The target here is a bacterial phosphoenolpyruvate--glycerone phosphotransferase, possibly one domain of it, and the binder is a nanobody, a small single-domain antibody that reaches its target mainly through three loops called CDR1, CDR2 and CDR3.

Target: MISFVIVSHSQKLAEGVVELASQVKAETCKIVAAAGVNNPENPIGTDAIKIMQAVEEVFSPDGTIIFVDLGSAILSAETALDLLSSTMAKKVKICYAPLVEGTLSAVVAASAGDSMEAVLAEANSAADVKLSMSI
Starting nanobody: QVQLQESGGGLVQPGGSLRLSCAASGSIISDYITGWYRQPPGKQREWVATILRKGRTFYADSVKGRFAISRDNAKNTVYLQMNDLKPEDTAVYYCNAQNRYGNSWGQGTQVTVSS

Predicted starting complex, target first:
Amino acid sequence: MISFVIVSHSQKLAEGVVELASQVKAETCKIVAAAGVNNPENPIGTDAIKIMQAVEEVFSPDGTIIFVDLGSAILSAETALDLLSSTMAKKVKICYAPLVEGTLSAVVAASAGDSMEAVLAEANSAADVKLSMSI
Amino acid sequence: QVQLQESGGGLVQPGGSLRLSCAASGSIISDYITGWYRQPPGKQREWVATILRKGRTFYADSVKGRFAISRDNAKNTVYLQMNDLKPEDTAVYYCNAQNRYGNSWGQGTQVTVSS
Repeated sequence: MISFVIVSHSQKLAEGVVELASQVKAETCKIVAAAGVNNPENPIGTDAIKIMQAVEEVFSPDGTIIFVDLGSAILSAETALDLLSSTMAKKVKICYAPLVEGTLSAVVAASAGDSMEAVLAEANSAADVKLSMSI
Repeated sequence: QVQLQESGGGLVQPGGSLRLSCAASGSIISDYITGWYRQPPGKQREWVATILRKGRTFYADSVKGRFAISRDNAKNTVYLQMNDLKPEDTAVYYCNAQNRYGNSWGQGTQVTVSS
């Protein structure tokens, strides 16, 4: 089953996303927050280590998806992938879908046993669903 | 323990170029994620550029298209090529190397851009 890591500059924001996802996910679907403290002296250091450790904690042979809130979190997520073993890194993807809507759509698809490709497609289409509801 | 020594700083006119070097000793630099940071006069240290162990590079918006980070594994050295230098690039430039266990800093090299 696909597992998830939620990355944000804000620990409260990441934990809130995990809380919402936990109401709709299967119990066996693993999801964890990996929000670091924003440290301007070491922007890639502590956050990347937290992300790497979170990925190792929830790692699934079926795959693990990292969601990010902002562009600066992308460097930390890419750094974390670089710190992982090559075997783990092959099974990990960074998803740039909207953090809240993308995560909720992804955990529903993952809970149904969908593949990495299908879960990513659901996550990436989340903004289109939101926009269609506004009309 | 990796030890880092920066060099190549100096005084340069606006529009000029410099190449900074970060020579590593005590460890193989390609085992580290490496980067450049700078501290402008009276400001906090800020991130400039990063090169991953796999060789992928990242840049701060203020330096994209003007600066290039690279690594020479044979010389155990990381470089920062700085082109089209501006007065706002005046700072002490620091090299950083990080792995799973922590990070190491160089002593810094001064870059001054003035007419």

Residue numbers simply count along each chain, so they differ from antibody numbering schemes. All the structures and outcomes below are computed, by predicting each complex and scoring its interface; none is measured.

The starting design sits on a largely helical surface of the target that mixes greasy residues with acidic ones. In the binder's CDR1, I33 rests on the target's T79 and L83. In CDR2, L52 covers T79 and D82, F58 lies on L75 and E78, R53 forms a salt bridge with D82, and R56 forms one with E78. K54 adds a hydrogen bond from its backbone to D82. In CDR3, R100 packs on M52 and pairs with E56, while the side chain of Q98 hydrogen-bonds to the backbone of G45. From the framework, W47 leans on L75 and Y37 on P43. At each step, mutations are tried on the working design, the best one so far.

Imagine a version of this binder that differs from the working design only by L52F + R100S. How would its affinity for the target compare?

Its predicted affinity is far lower, so the working design stays as it is. L52 covers T79 and D82, and R100 holds E56 while packing on M52. The model finds no reliable placement for the variant, so its new contacts can't be read. Serine has no charge to offer E56, which may contribute, but the two mutations aren't separated here.

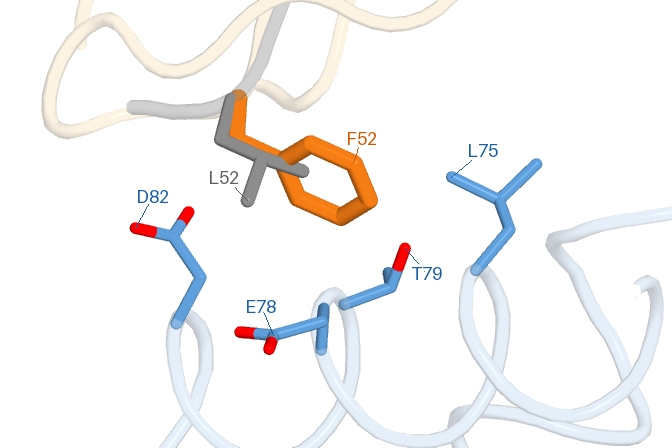
L52F on the binder, laid onto the earlier pose, with the target's L75, E78, T79 and D82; old side chain gray, new one orange, target residues blue. Each close-up shows one of several predicted models, with close polar atoms joined by dashes; a bond that most other predictions lack is treated as absent in the text.

Does L52N + R53K + F58S reduce the binder's affinity for the target?

Yes, predicted affinity drops sharply, and none of the three is kept. Before the change, L52 and F58 cover T79, D82, L75 and E78, while R53 grips D82 through a salt bridge and hydrogen bonds. Afterwards the predicted complex has no dependable arrangement. Lysine keeps the positive charge at 53, so the swap of two greasy side chains for small polar ones is a likelier, though unproven, source of trouble.

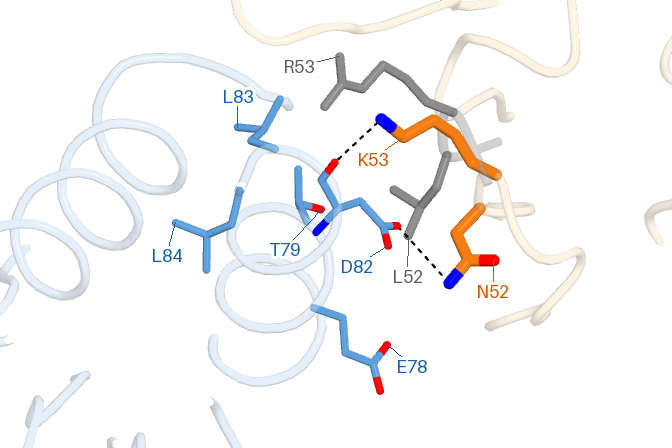
R53K and L52N beside the target's E78, T79, D82, L83 and L84.

I would like to ask, if you don't mind, whether T50S + L52Q is bad news for the binding of the binder.

It is bad news, and a lot of it: predicted binding is far weaker, and the working design is unchanged. T50, in CDR2, has no steady contact with the target to lose, whereas L52 sits on T79 and D82. Once again the variant's pose can't be trusted. Glutamine is polar where leucine is greasy, which probably suits this spot less well.

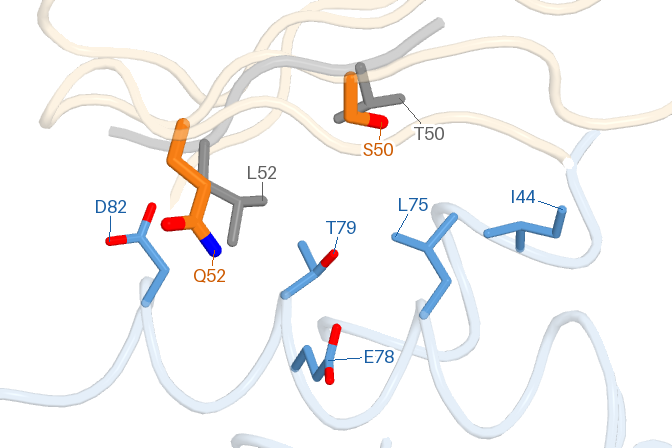
L52Q and T50S near the target's I44, L75, E78, T79 and D82.

Describe the change in predicted affinity resulting from R56K + F58Y + N96S.

Predicted affinity holds roughly steady, and with no gain to keep, the working design carries on without these mutations. K56 only grazes E78, where R56 had a salt bridge. Y58 still covers L75 and E78, as F58 did, and position 96 in CDR3 has no steady contact either way. Tyrosine keeps the aromatic ring of phenylalanine, which may be why that contact survives.

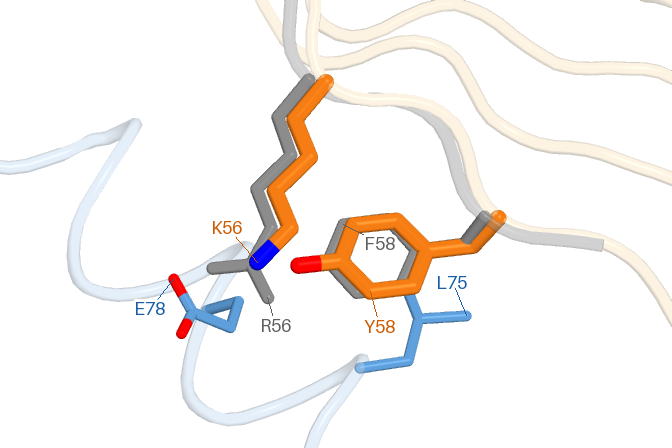
F58Y and R56K facing the target's L75 and E78.

What consequence does I33A + L52F have for the binding of the binder to the target?

Predicted binding becomes stronger, and both mutations enter the working design. A33 gives up most of the contact I33 made with T79 and L83, but F52 now covers E78 as well as T79 and D82. Nearby, the side chain of R53 gains a hydrogen bond to the backbone of L84. The larger phenylalanine plausibly makes up for the smaller alanine, though the pair was tried only together.

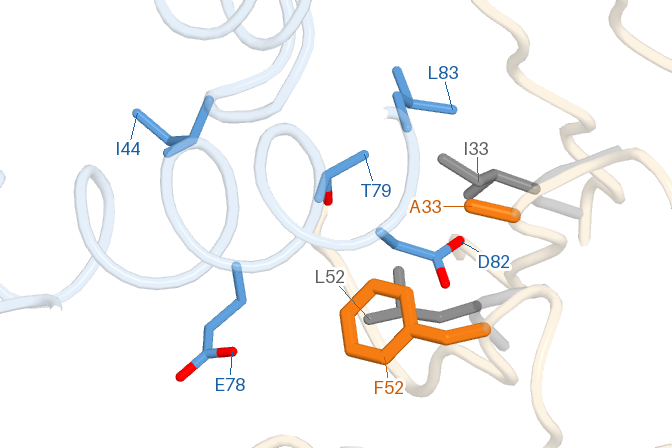
L52F and I33A with the target's I44, E78, T79, D82 and L83.

Does A33V + Q98L improve complementarity at the interface with the target?

Yes, predicted binding improves again, and both mutations are carried forward. A33 has only slight contact with T79 and D82; V33 packs firmly on both and on L83. In CDR3, Q98 merely skims A48, I49, T79 and L83, while L98 settles onto I49 and L83. Both changes put more greasy surface against a partly greasy patch, a sensible match, though their shares can't be told apart.

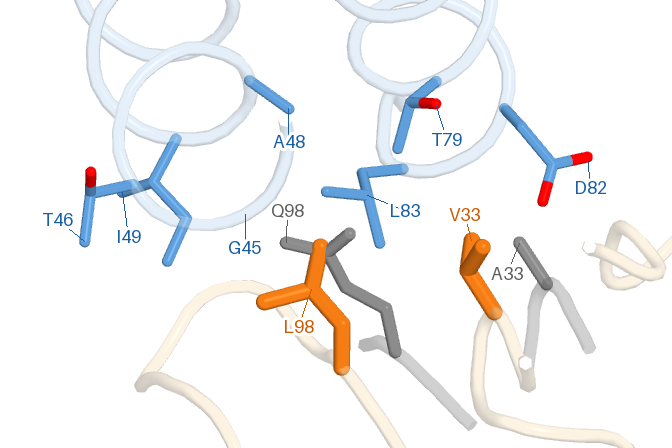
Q98L and A33V around the target's G45, T46, A48, I49, T79, D82 and L83.

Imagine a version of this binder that differs from the working design only by V33L + R53Y + K54Y. How would its affinity for the target compare?

Much lower, by prediction, so all three are dropped. R53 is the busiest residue here: it has a salt bridge with D82, and its side chain also hydrogen-bonds to the backbone of D82, L83 and L84. V33 packs beside it, and K54 lightly touches D82 and S86. No trustworthy pose emerges for the variant. Tyrosine can't replace arginine's charge opposite D82, which may well matter.

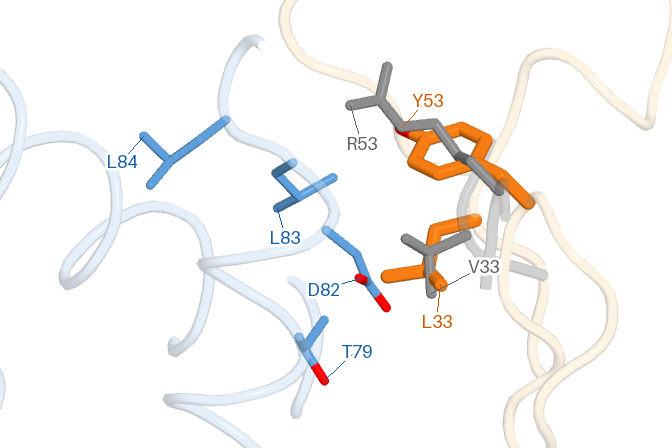
R53Y and V33L by the target's T79, D82, L83 and L84.

Does V33Y + R53W reduce the binder's affinity for the target?

Yes, the predicted loss is large, and the working design keeps V33 and R53. Those two residues cover T79, D82 and L83 between them, with R53 also reaching the backbone of L84. The variant's position on the target is too uncertain to interpret. Tryptophan is bulky but uncharged, so the salt bridge with D82 has no replacement, though the larger Y33 could also be at fault.

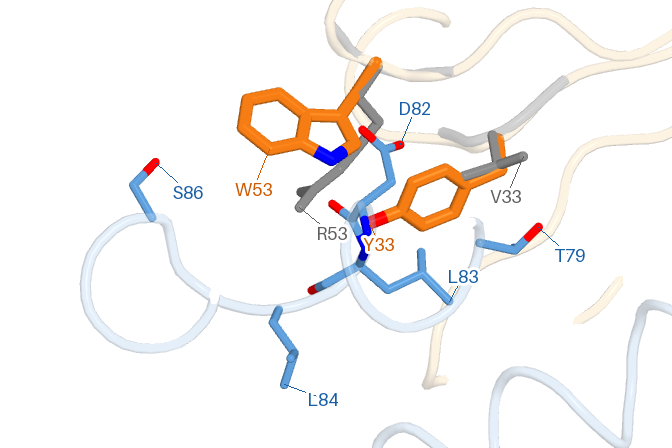
R53W and V33Y, laid onto the earlier pose, with the target's T79, D82, L83, L84 and S86.

I would like to ask, if you don't mind, whether F52Y + R56K is bad news for the binding of the binder.

It is: predicted binding weakens, though the complex still holds a readable pose, and neither mutation is adopted. Y52 stays on E78, T79 and D82 and even gains hydrogen bonds to T79, but it loses L75. K56 makes no steady contact, where R56 had its salt bridge with E78. W47 picks up I44. The lost salt bridge may outweigh the new hydrogen bonds.

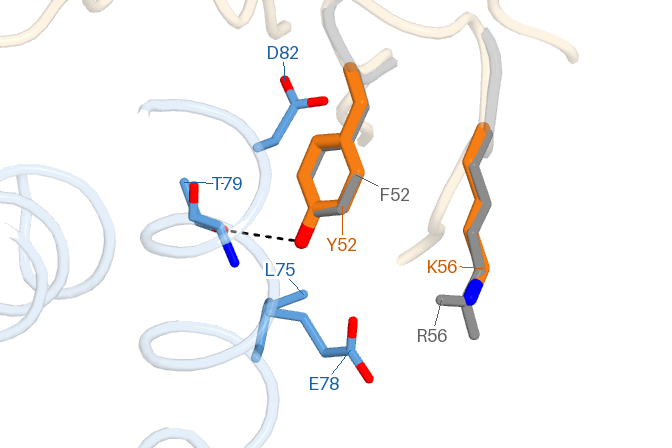
F52Y and R56K with the target's L75, E78, T79 and D82.

Describe the change in predicted affinity resulting from V33F + L98D.

Predicted affinity falls steeply, and the working design remains as it was. V33 packs on T79, D82 and L83, and L98 on I49 and L83. With both replaced, the model can't settle on a placement. Aspartate brings a negative charge to a spot where leucine rests on greasy residues, a poor match on simple chemical grounds, though V33F may contribute too.

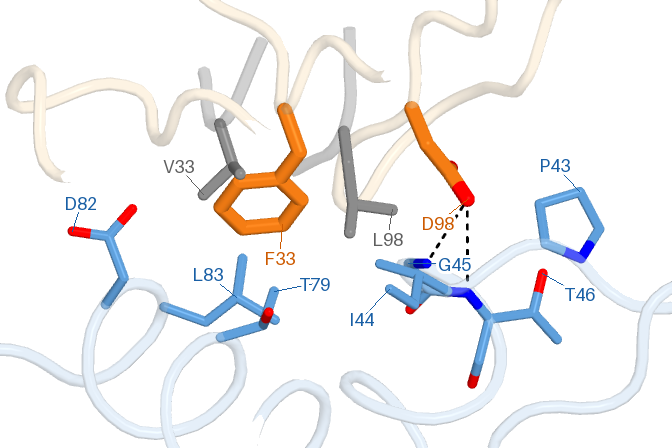
L98D and V33F near the target's P43, I44, G45, T46, T79, D82 and L83.

What consequence does F52S + L98F + R100N have for the binding of the binder to the target?

Predicted binding becomes far weaker, and nothing is carried over. Three established contacts are disturbed at once: F52 over L75, E78, T79 and D82; L98 on I49 and L83; and R100 on M52 and E56. The resulting pose is unreliable. Serine is small and polar where phenylalanine is broad and greasy, and asparagine has no charge for E56, so either could be to blame.

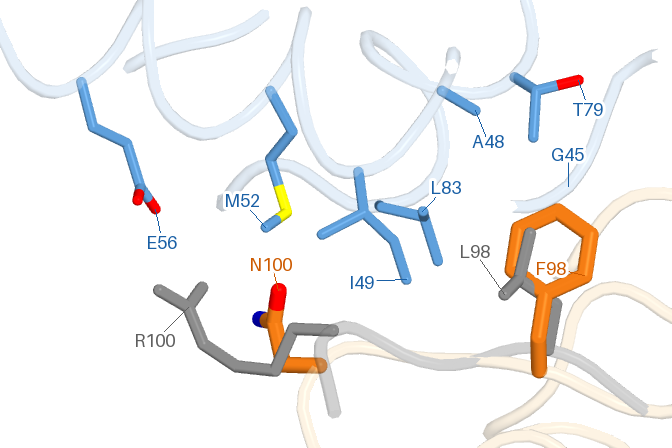
R100N and L98F, laid onto the earlier pose, with the target's G45, A48, I49, M52, E56, T79 and L83.

Does N99V + R100E improve complementarity at the interface with the target?

No, predicted binding worsens greatly, and the working design keeps both original residues. N99 only lightly meets I49 and L83, but R100 forms a salt bridge with E56 and packs on M52. The variant has no pose worth reading. Glutamate would set a negative charge against the negative E56, so repulsion is a reasonable suspicion.

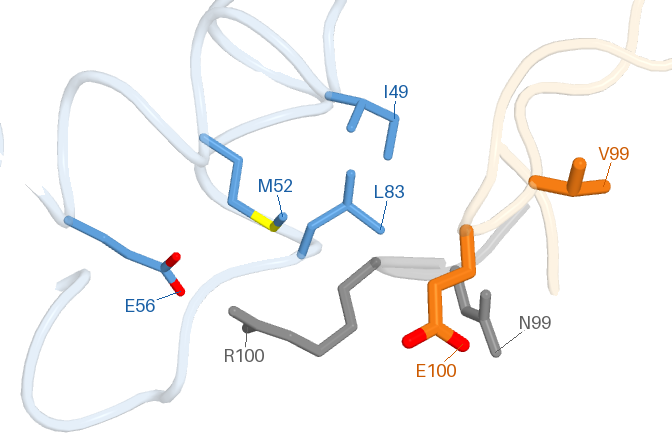
R100E and N99V beside the target's I49, M52, E56 and L83.

Imagine a version of this binder that differs from the working design only by F58H + L98F + N99L. How would its affinity for the target compare?

Far lower, according to the prediction, so the working design is untouched. F58 packs on L75, L98 on I49 and L83, and N99 makes only slight contact with those last two. The variant can't be placed with confidence. Histidine is more polar than phenylalanine and may sit less happily on L75, but the contacts don't show which mutation does the harm.

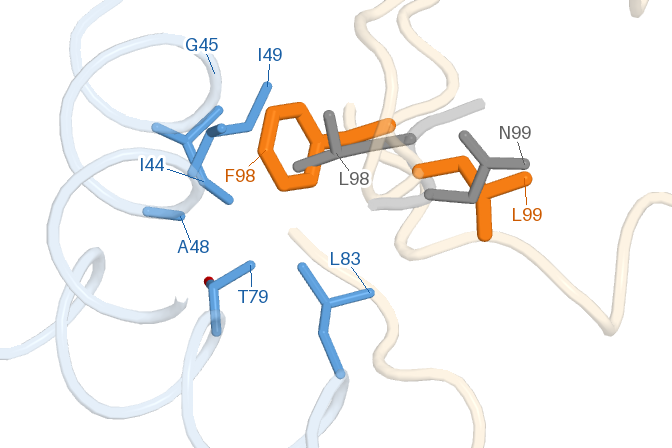
L98F and N99L near the target's I44, G45, A48, I49, T79 and L83.

Does K54R + F58M + N103Q reduce the binder's affinity for the target?

No, predicted affinity increases, and all three mutations join the working design. K54 scarcely reaches D82 and S86, whereas R54 forms a salt bridge with D82 and hydrogen bonds to S86 and to the backbone of D82 and L84. M58 packs on E78 as well as L75. Position 103 has no steady contact before or after. Arginine's extra hydrogen-bonding capacity probably helps, but M58 may share the credit.

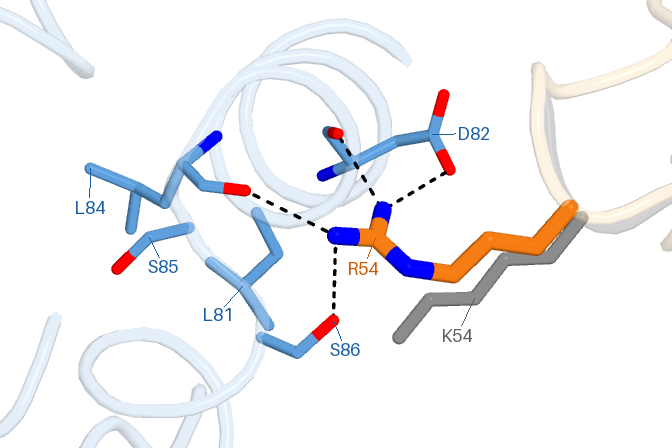
K54R with the target's L81, D82, L84, S85 and S86.

I would like to ask, if you don't mind, whether R54F + R56S is bad news for the binding of the binder.

Yes, predicted binding weakens, and both arginines stay. F54 only brushes D82, giving up the salt bridge and hydrogen bonds of R54, and S56 has no steady contact in place of the salt bridge with E78. R53 also loses its hydrogen bond to the backbone of L83. Two positive charges facing acidic residues are gone, which likely explains at least part of the drop.

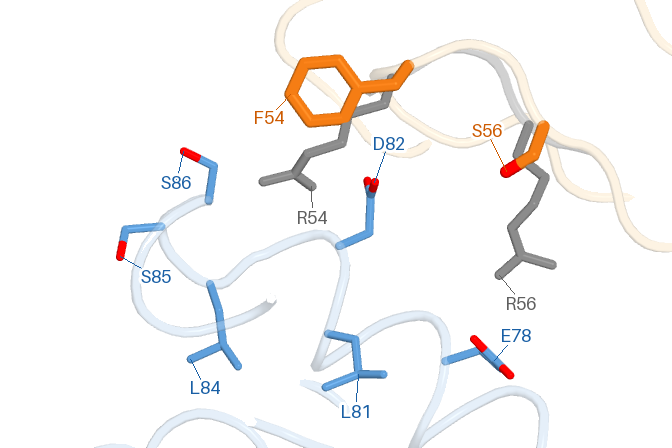
R54F and R56S facing the target's E78, L81, D82, L84, S85 and S86.

Describe the change in predicted affinity resulting from R54S + R100I.

Predicted affinity falls a long way, and the working design stands. R54 is bound to D82, L84 and S86, and R100 to E56 and M52, at separate places on the target. The model no longer finds a confident pose. Neither serine nor isoleucine carries a charge, so both salt bridges lose their binder half, a likely but unisolated cause.

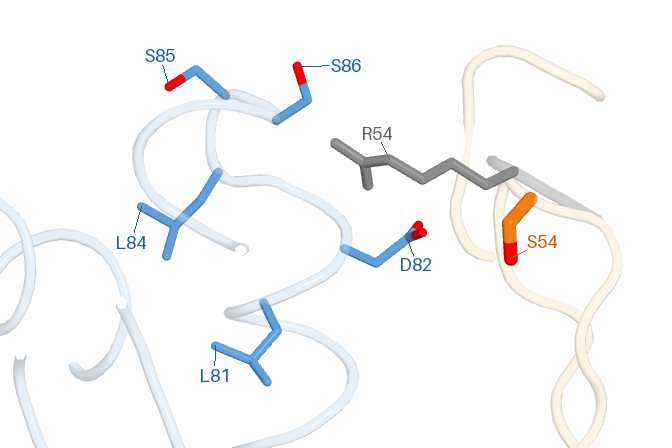
R54S by the target's L81, D82, L84, S85 and S86.

What consequence does R56M + R100Y have for the binding of the binder to the target?

Predicted binding becomes weaker, and neither mutation is kept. Y100 still packs on M52 but loses the salt bridge with E56, and M56 hardly meets E78. R54 shifts as well, trading its side chain's hydrogen bonds to the backbone of D82 and L84 for one from its own backbone to D82. Losing two charge pairs fits the decline.

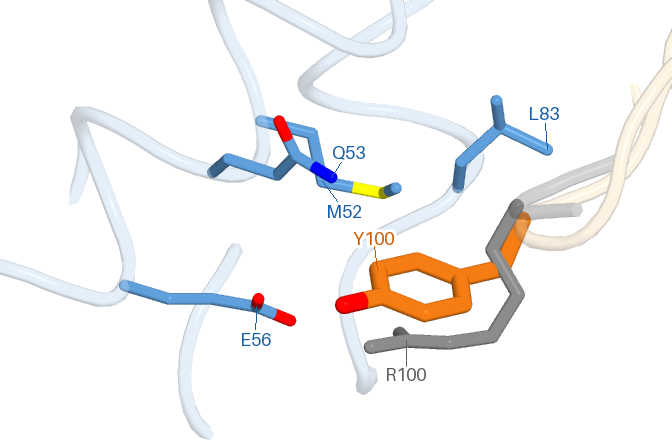
R100Y with the target's M52, Q53, E56 and L83.

The best design overall is therefore the one reached with K54R + F58M + N103Q, built on the earlier gains at 33, 52 and 98. It is predicted to bind far better than the starting design, with moderate confidence in its interface; whether it really binds is unknown.

Final nanobody: QVQLQESGGGLVQPGGSLRLSCAASGSIISDYVTGWYRQPPGKQREWVATIFRRGRTMYADSVKGRFAISRDNAKNTVYLQMNDLKPEDTAVYYCNALNRYGQSWGQGTQVTVSS

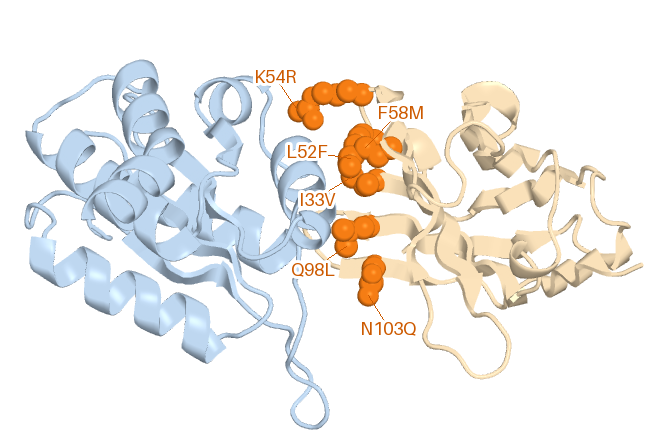
The whole final complex, target pale blue and binder pale orange, with the side chains that differ from the start as orange spheres.

What does this target want from a binder? The predictions favor a greasy centre ringed by positive charge. At 52, phenylalanine serves best, spread over E78, T79 and D82; asparagine, glutamine and serine all appear in steps that fail badly, and tyrosine in a milder loss. At 33, compact valine does well, while leucine, tyrosine and phenylalanine each appear in large losses, always with other mutations. At 98, leucine suits I49 and L83; aspartate and phenylalanine are doubtful there. At 58, methionine, phenylalanine and tyrosine all keep contact with L75, whereas serine and histidine look risky.

Around that centre, the predictions favor arginine at 53 and 54 for D82, at 56 for E78 and at 100 for E56. Every replacement tried at 100 comes with a loss, and so does every one at 53, even lysine, though never alone. Position 56 is less clear, since lysine appears once in a step that changes little. The safest reading is to keep the arginines opposite the acidic residues, keep the centre greasy without simply making it bigger, and avoid negative charge at 98 and 100.